Designing a minibinder against a bacterial ester cyclase

The target, an ester cyclase from Alphaproteobacteria: MASFHDIATRWLDLWNGDTTALDAIVAESVITHAVLIGQVTEEPMIGRDALGSWIAQMQAAMPALRFSVEVGPLIDGDLIALRWRVQGEHGAARVSFTGTDMLRVAGERIVEYWVNSDTSLMMAQMQAASPPS

The starting binder, 87 residues long: GPGAVAAAYDRALDAVREIARRAEANDRFRIVLEAEEFRFEVWLEADDDGRISPEAVDRALLYLSFLKMMTPPVAEPPRLRVERSRR

Structure prediction before any mutation:
């Protein structure tokens, strides 16, 4: 129980910029299930290096992003589930939206990750500047 | 190659900054990022003095940064087009 809560805490730390957490809590062969821009199938992203590259790309693009937990962590068997909120800014522009992570743990490491994000809300917030009339 | 997706988005971010510096009175710009599976547009408009509001620039930058974050490194890199017109 305590190690799963520690993993959930460090998972948020990772997305908030603590890159040392990646090797500590994520298995080398982790499978990531996220439907990202340009995907037409549900093929997963394979491996810790790929997940780490995605996290690094986010952090470089959006250094002011902050993730917090709104619900959870919920722990059942080998699964951790949590609902997060991310908040970010760039100058005067602001964003806030939510998502849900499910994490499967084996050997004190995340071996599988599913994420669903409210990308419709994110897109609506970003597209407040309308095309010229 | 590695970073091709990031580089495409970085070119779009640079285009927003260039437009903000060099827009002329009543210019309209459409920045288009396009691949087989997706297409995104960003609109920027200059006022009568050739200024684009800082808030509009910031929103465009934030939007493109989120698209960069949400486009996996292995995806087809989007092609960038910048289209200019005038009111």
């Amino acid at each position: 129980m305590a190690s799963f809560h520690d993993i959930a805490t460090r998972w948020l730390d990772l997305w908030n910029g603590d890159t040392t957490a990646l090797d500590a809590i994520v298995a080398e062969s982790v499978i990531t299930h996220a439907v990202l821009i340009g995907q037409v199938t549900e093929e997963p992203m394979i491996g810790r290096d790929a997940l780490g590259s995605w996290i690094a790309q986010m952090q470089a693009a959006m250094p002011a992003l902050r993730f917090s937990v709104e619900v959870g962590p919920l722990i059942d068997g080998d699964l951790i589930a949590l609902r997060w909120r991310v908040q970010g800014e760039h100058g005067a522009a602001r964003v806030s939206f939510t998502g849900t992570d499910m994490l499967r743990v084996a050997g004190e490491r995340i071996v599988e990750y599913w994420v669903n994000s409210d990308t419709s809300l994110m897109m609506a917030q970003m597209q407040a500047a309308s095309p010229p009339s | 190659g590695p970073g091709a997706v990031a580089a495409a988005y970085d070119r779009a971010l640079d285009a927003v900054r260039e437009i903000a510096r060099r827009a002329e009175a009543n210019d309209r710009f459409r920045i288009v990022l396009e691949a087989e599976e997706f297409r995104f547009e960003v609109w920027l408009e200059a006022d009568d003095d050739g200024r684009i509001s800082p808030e509009a620039v910031d929103r465009a930058l934030l939007y493109l940064s989120f698209l960069k974050m949400m486009t996996p490194p292995v995806a087809e890199p989007p092609r960038l087009r910048v289209e200019r017109s005038r009111r």

The site combines helical target residues, including W54, M58, M122 and M126, with strand residues H90, V95 and F97 and a loop around I37. The binder meets it mainly through its second helix, helped by its second strand. All structures here are computed, and every verdict on binding is a prediction drawn from them, with nothing measured. Each trial alters the best design so far, called the template, and changes always name binder positions.

The goal is a binder at least as good as the template. Does F40Y+L67F clear that bar? No, it is predicted to fall short. In the template, strand residue F40 touches the target's I37 and M123, and helix residue L67 also rests on I37. The variant has no reliable modelled placement. An added hydroxyl or a bulkier ring may disturb the fit around I37, but the two changes cannot be separated.

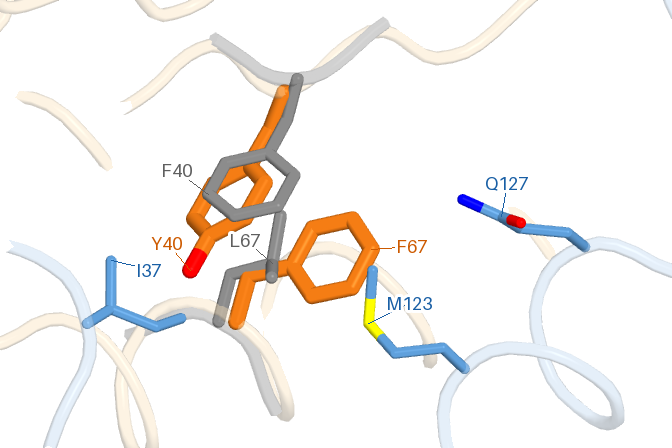
F40Y+L67F overlaid on the earlier pose near target I37, M123 and Q127, with old side chains gray, new ones orange and target residues blue. Only one of the repeated predictions is pictured each time, with dashes for its possible hydrogen bonds; the text follows the consensus of the predictions, so the two can differ.

How does D58N+Y63F+L67F change affinity? It probably lowers it, and the model finds no convincing arrangement. In the binder's helix, D58 had hydrogen-bonded to the backbone of target A92, and Y63 to target Q127. Phenylalanine lacks the hydroxyl for the latter bond. Still, L67F appears in both weaker variants so far, so it is also a suspect.

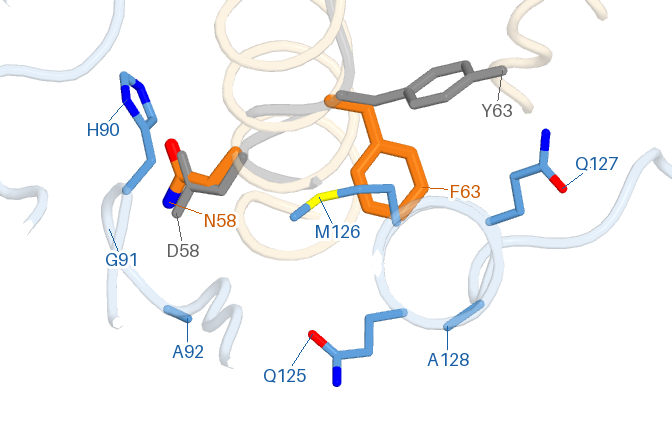
D58N and Y63F overlaid on the earlier pose near target H90, A92, M126 and Q127.

Would I regret ordering M70Q? Not really; predicted binding is about the same. At the end of the helix, M70 lies against target I37, and their backbones share a hydrogen bond. Glutamine still bonds to the I37 backbone and adds contacts with target L36 and W54. The binder shifts, gaining a backbone bond from its E37 to target V40 but losing the one from D58 to target A92. Gains and losses seem to cancel, and the template stays.

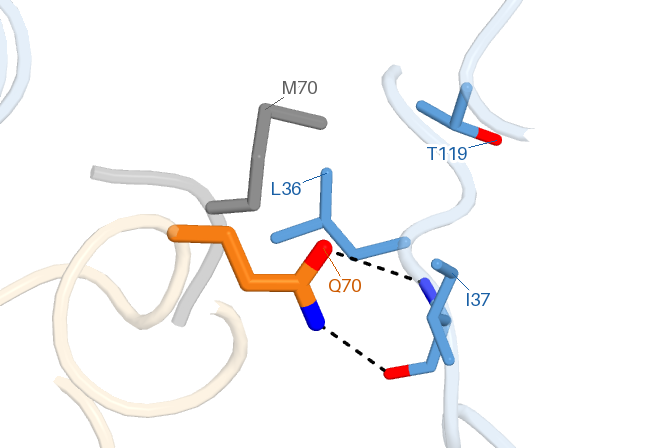
M70Q beside target L36, I37 and T119.

Should I expect E45M+R59D+M69N to boost binding? No, expect a decline, with no dependable pose. Strand residue E45 had no steady contact, while in the helix R59 touched target A129 and M69 lay on target M58. A short, polar asparagine plausibly suits that methionine poorly, though the charge reversal at 59 or the change at 45 could also matter.

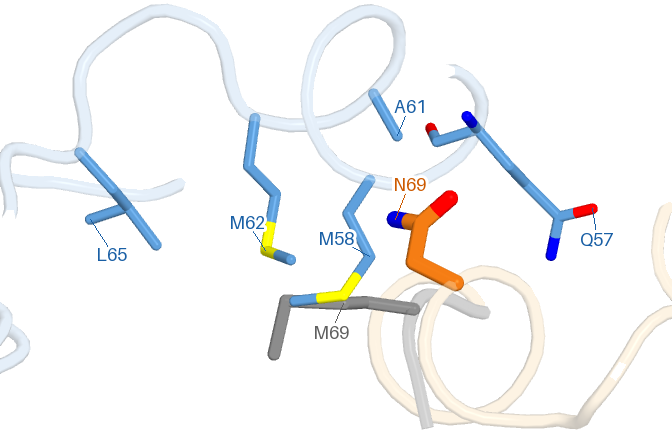
M69N near target Q57, M58, A61 and M62.

What is the effect of L62A+F66H+K68E? It is unfavourable: modelled binding suffers, and the placement becomes uncertain. Binder L62 and F66 had covered a largely hydrophobic patch including target M62 and V95, while K68 met target Q57. Shrinking one side chain and making another polar could weaken that patch, but no single change is isolated.

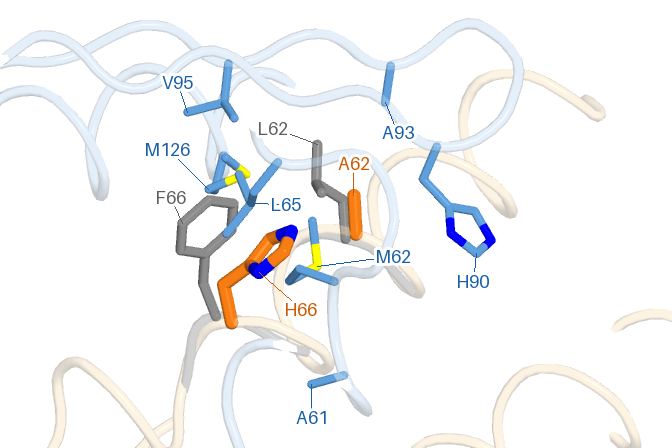
F66H and L62A overlaid on the earlier pose near target M62, H90, V95 and M126.

Does Y63R at least match the template? No, it is predicted to bind less well and has no trustworthy pose. The tyrosine lay against target M123 and M126 as well as bonding to Q127. Arginine can donate hydrogen bonds too, but a flexible, charged side chain is probably a poor substitute for a ring among methionines.

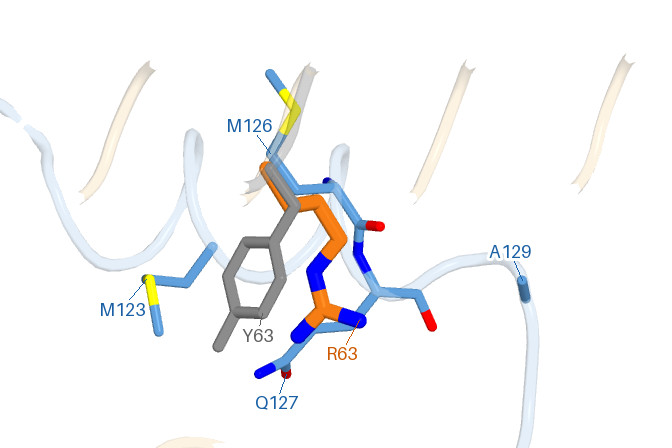
Y63R overlaid on the earlier pose near target M123, M126, Q127 and A129.

What does L62H do to affinity? It probably lowers it, and again the model cannot settle the complex. The leucine sat among the target's M62, H90, A93, R94, V95 and M126. A rigid, polar imidazole is likely ill suited to this mostly nonpolar nook.

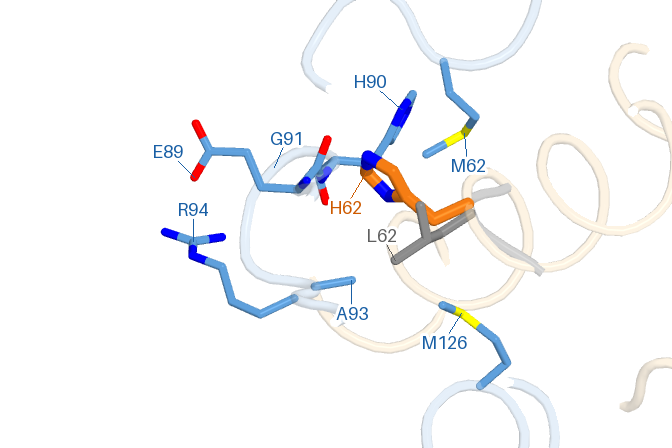
L62H overlaid on the earlier pose near target M62, H90, A93 and M126.

Is V74D an order I would regret? No, it improves predicted binding. Position 74 lies in the loop after the helix, and neither valine nor aspartate makes a steady target contact here. Elsewhere, binder M70 gains target W54, while L61 loses target H90 and L62 loses target A93 and R94. These contacts do not explain the gain. V74D enters the template.

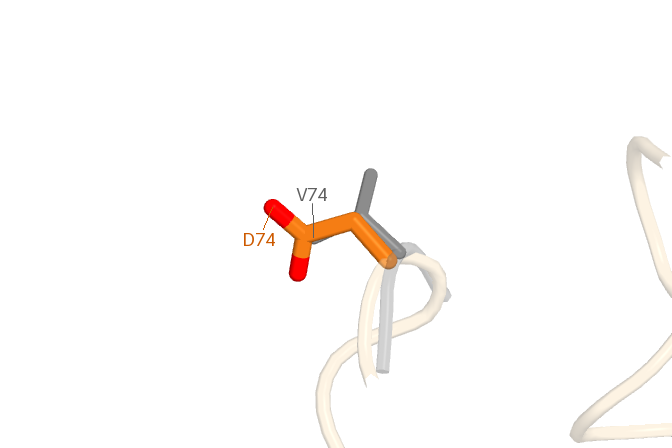
V74D, with the old binder laid onto the new pose and no target residue close enough to draw.

Should I expect a boost from L62A alone? No, expect a steep decline, with no credible modelled pose. In this template the leucine touches target M62, H90, V95 and M126. Alanine's single methyl group presumably leaves a gap that the present neighbours cannot fill.

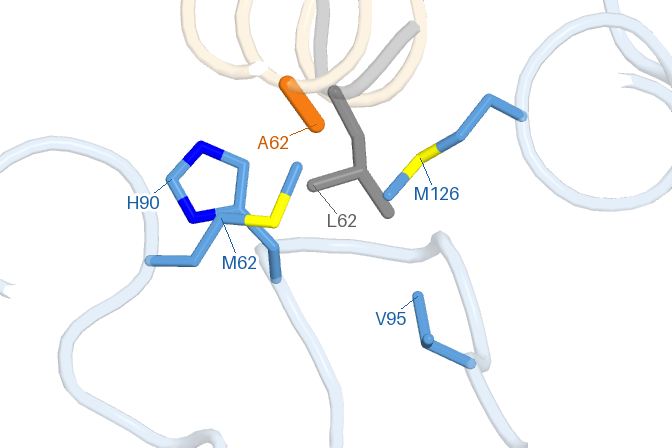
L62A beside target M62, H90, V95 and M126.

How would I characterise Y63W+M70F+P72A? It is favourable: predicted binding improves, and the binder shifts. Y63 had touched target M123 and M126, whereas W63 meets V95, Q125 and M126. M70 had rested on target L36, I37 and W54, whereas F70 reaches M58, F97, S117 and T119 while keeping the backbone bond to I37.

In the loop, A72 retains proline's contacts with target L36 and Q39 and adds its own backbone bond to I37. Unlike proline, alanine has a backbone NH to donate. That bond and the new ring contacts are both plausible sources of the gain, and all three changes are carried forward.

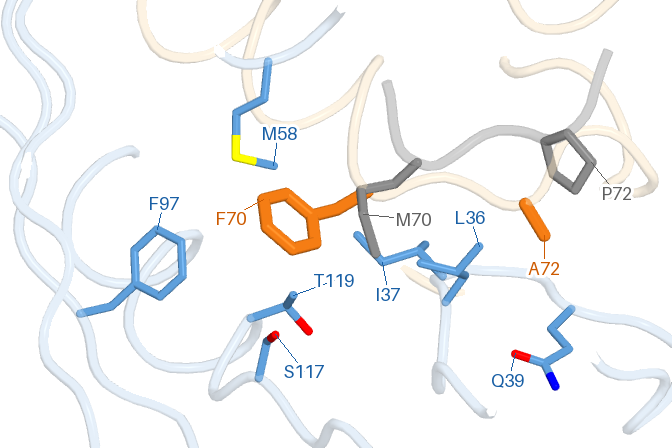
M70F and P72A among target L36, I37, Q39, M58, F97, S117 and T119.

Does F40Y meet the bar set by this template? Yes, it roughly matches it in the prediction. Either ring lies against target M126, and the hydroxyl adds no new bond. This casts further suspicion on L67F in the first trial, although the pose has since moved. The template keeps F40.

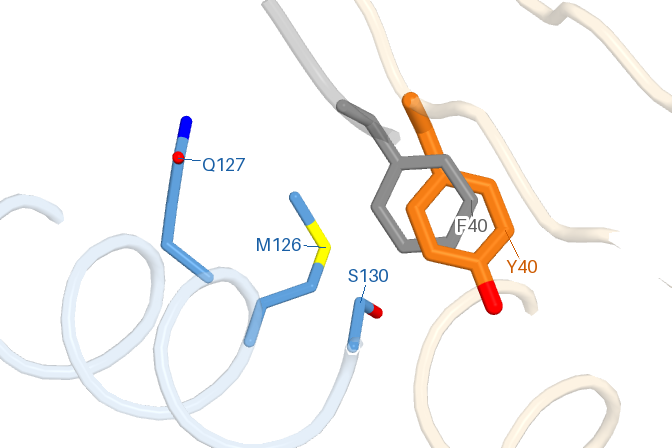
F40Y near target M126, Q127 and S130.

How does the reversion W63Y affect affinity? It probably leaves it unchanged. Tyrosine keeps target M126 but gives up V95 and Q125, while binder S65 picks up target M62. Either aromatic seems adequate here, which suggests that the earlier triple change owed more to positions 70 and 72. The template keeps W63.

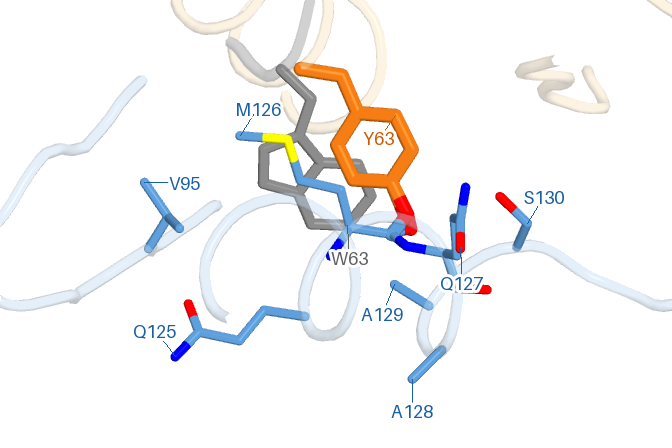
W63Y near target V95, Q125 and M126.

Would I regret trying E37A+R39A? Not really; modelled binding hardly moves. Binder loop residue E37 touched target G38, and strand residue R39 bonded through its backbone to target Q127. The alanines only graze those partners, while binder F70 gains target M122. Neither charged side chain appears essential, but the changes are not adopted.

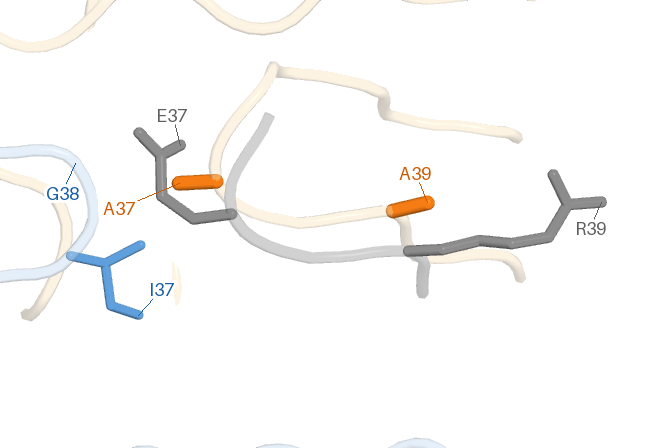
E37A+R39A near target I37 and G38.

Should I expect M69F to strengthen binding? Yes, a boost is likely. The methionine touched target Q57 and M58, with a backbone bond to W54. Phenylalanine instead nestles among target W15, W54, M58 and M62, a cluster of aromatic and sulfur-bearing side chains that should suit a flat, nonpolar ring. Its neighbour F70 trades target M58 for M122. M69F joins the template.

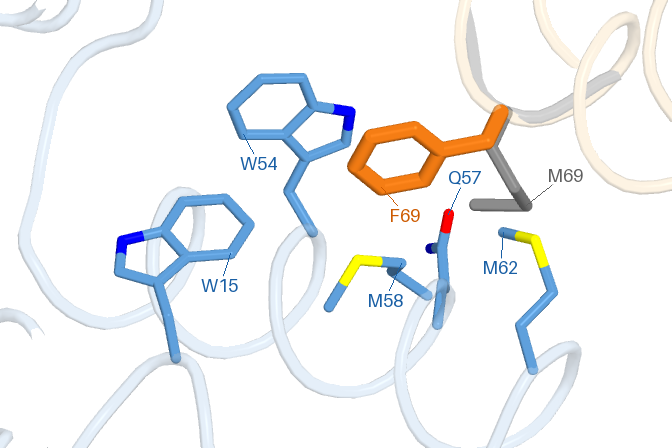
M69F among target W15, W54, Q57, M58 and M62.

What is the effect of R59L+F66L? It is favourable: computed binding improves. L59 keeps arginine's contact with target A93 but loses A129 and the hydrogen bond to its backbone. L66 keeps target M62, V95, F97 and M122 and drops L65. Contacts are only lost, so they do not account for the result. A smaller residue at 66 might ease crowding beside the new rings, but neither change is tested alone. Both are kept.

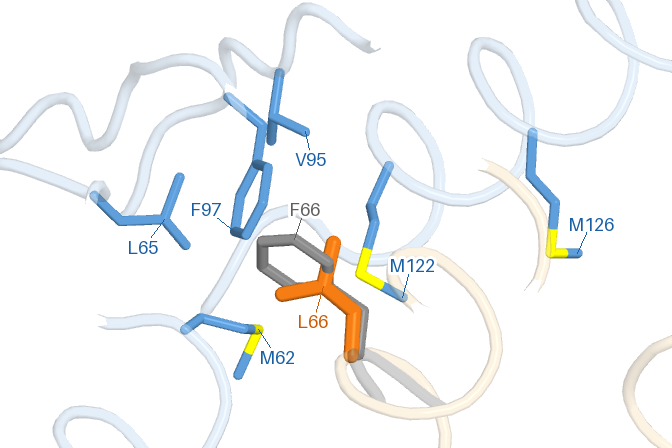
F66L beside target M62, L65, V95, F97, M122 and M126.

Does L62A, made on this template, clear the bar? Yes, and it is predicted to surpass it. The leucine touched target M62, H90 and V95, and alanine keeps the first two. Binder W63 now also reaches target M62 and A93, and D58 forms a hydrogen bond to target H90, although S65 loses target M62 and L66 loses target F97.

The same change was very costly when position 63 held tyrosine. A likely reading is that tryptophan can use the space leucine vacates, while the rings at 69 and 70 steady the helix. Several positions differ between the two templates, so this remains an inference. L62A is kept.

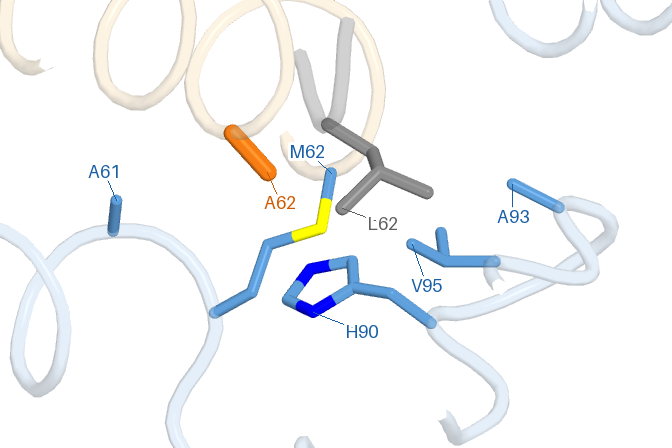
L62A beside target A61, M62, H90, A93 and V95.

The best design overall carries R59L+L62A+Y63W+F66L+M69F+M70F+P72A+V74D. It is predicted to bind far better than the start, with a confidently modelled interface.

Its sequence: GPGAVAAAYDRALDAVREIARRAEANDRFRIVLEAEEFRFEVWLEADDDGRISPEAVDLALAWLSLLKFFTAPDAEPPRLRVERSRR

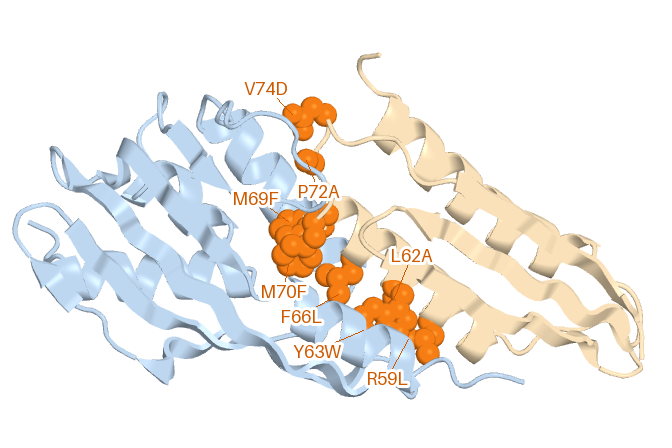
The final complex, with the target pale blue, the binder pale orange and side chains that differ from the start as orange spheres.

For this target, the predictions favor a binder helix with a broad hydrophobic face. Phenylalanine at 69 fits against target W15, W54 and M58, and another at 70 reaches target I37, F97 and M122. Leucine serves at 66, against target M58, M62 and M122, and at 59, beside target H90 and A93. Position 63 is best kept aromatic, next to target M126. Size at 62 depends on context: leucine is favored in the early designs, and alanine once W63 and the other later changes are present.

Polar contacts line the edges of the final model. Binder D58 bonds to target H90, and the backbones of F70 and A72 bond to target I37. D74, at first without a partner, now bonds to target V40 and T41. The binder's side chains at 37 and 39 appear dispensable, and position 40 accepts phenylalanine or tyrosine.

The predictions argue against arginine at 63, histidine at 62, and shrinking 62 before its neighbours can compensate. Phenylalanine at 67, histidine at 66 and asparagine at 69 also deserve caution, though each is seen only alongside other changes.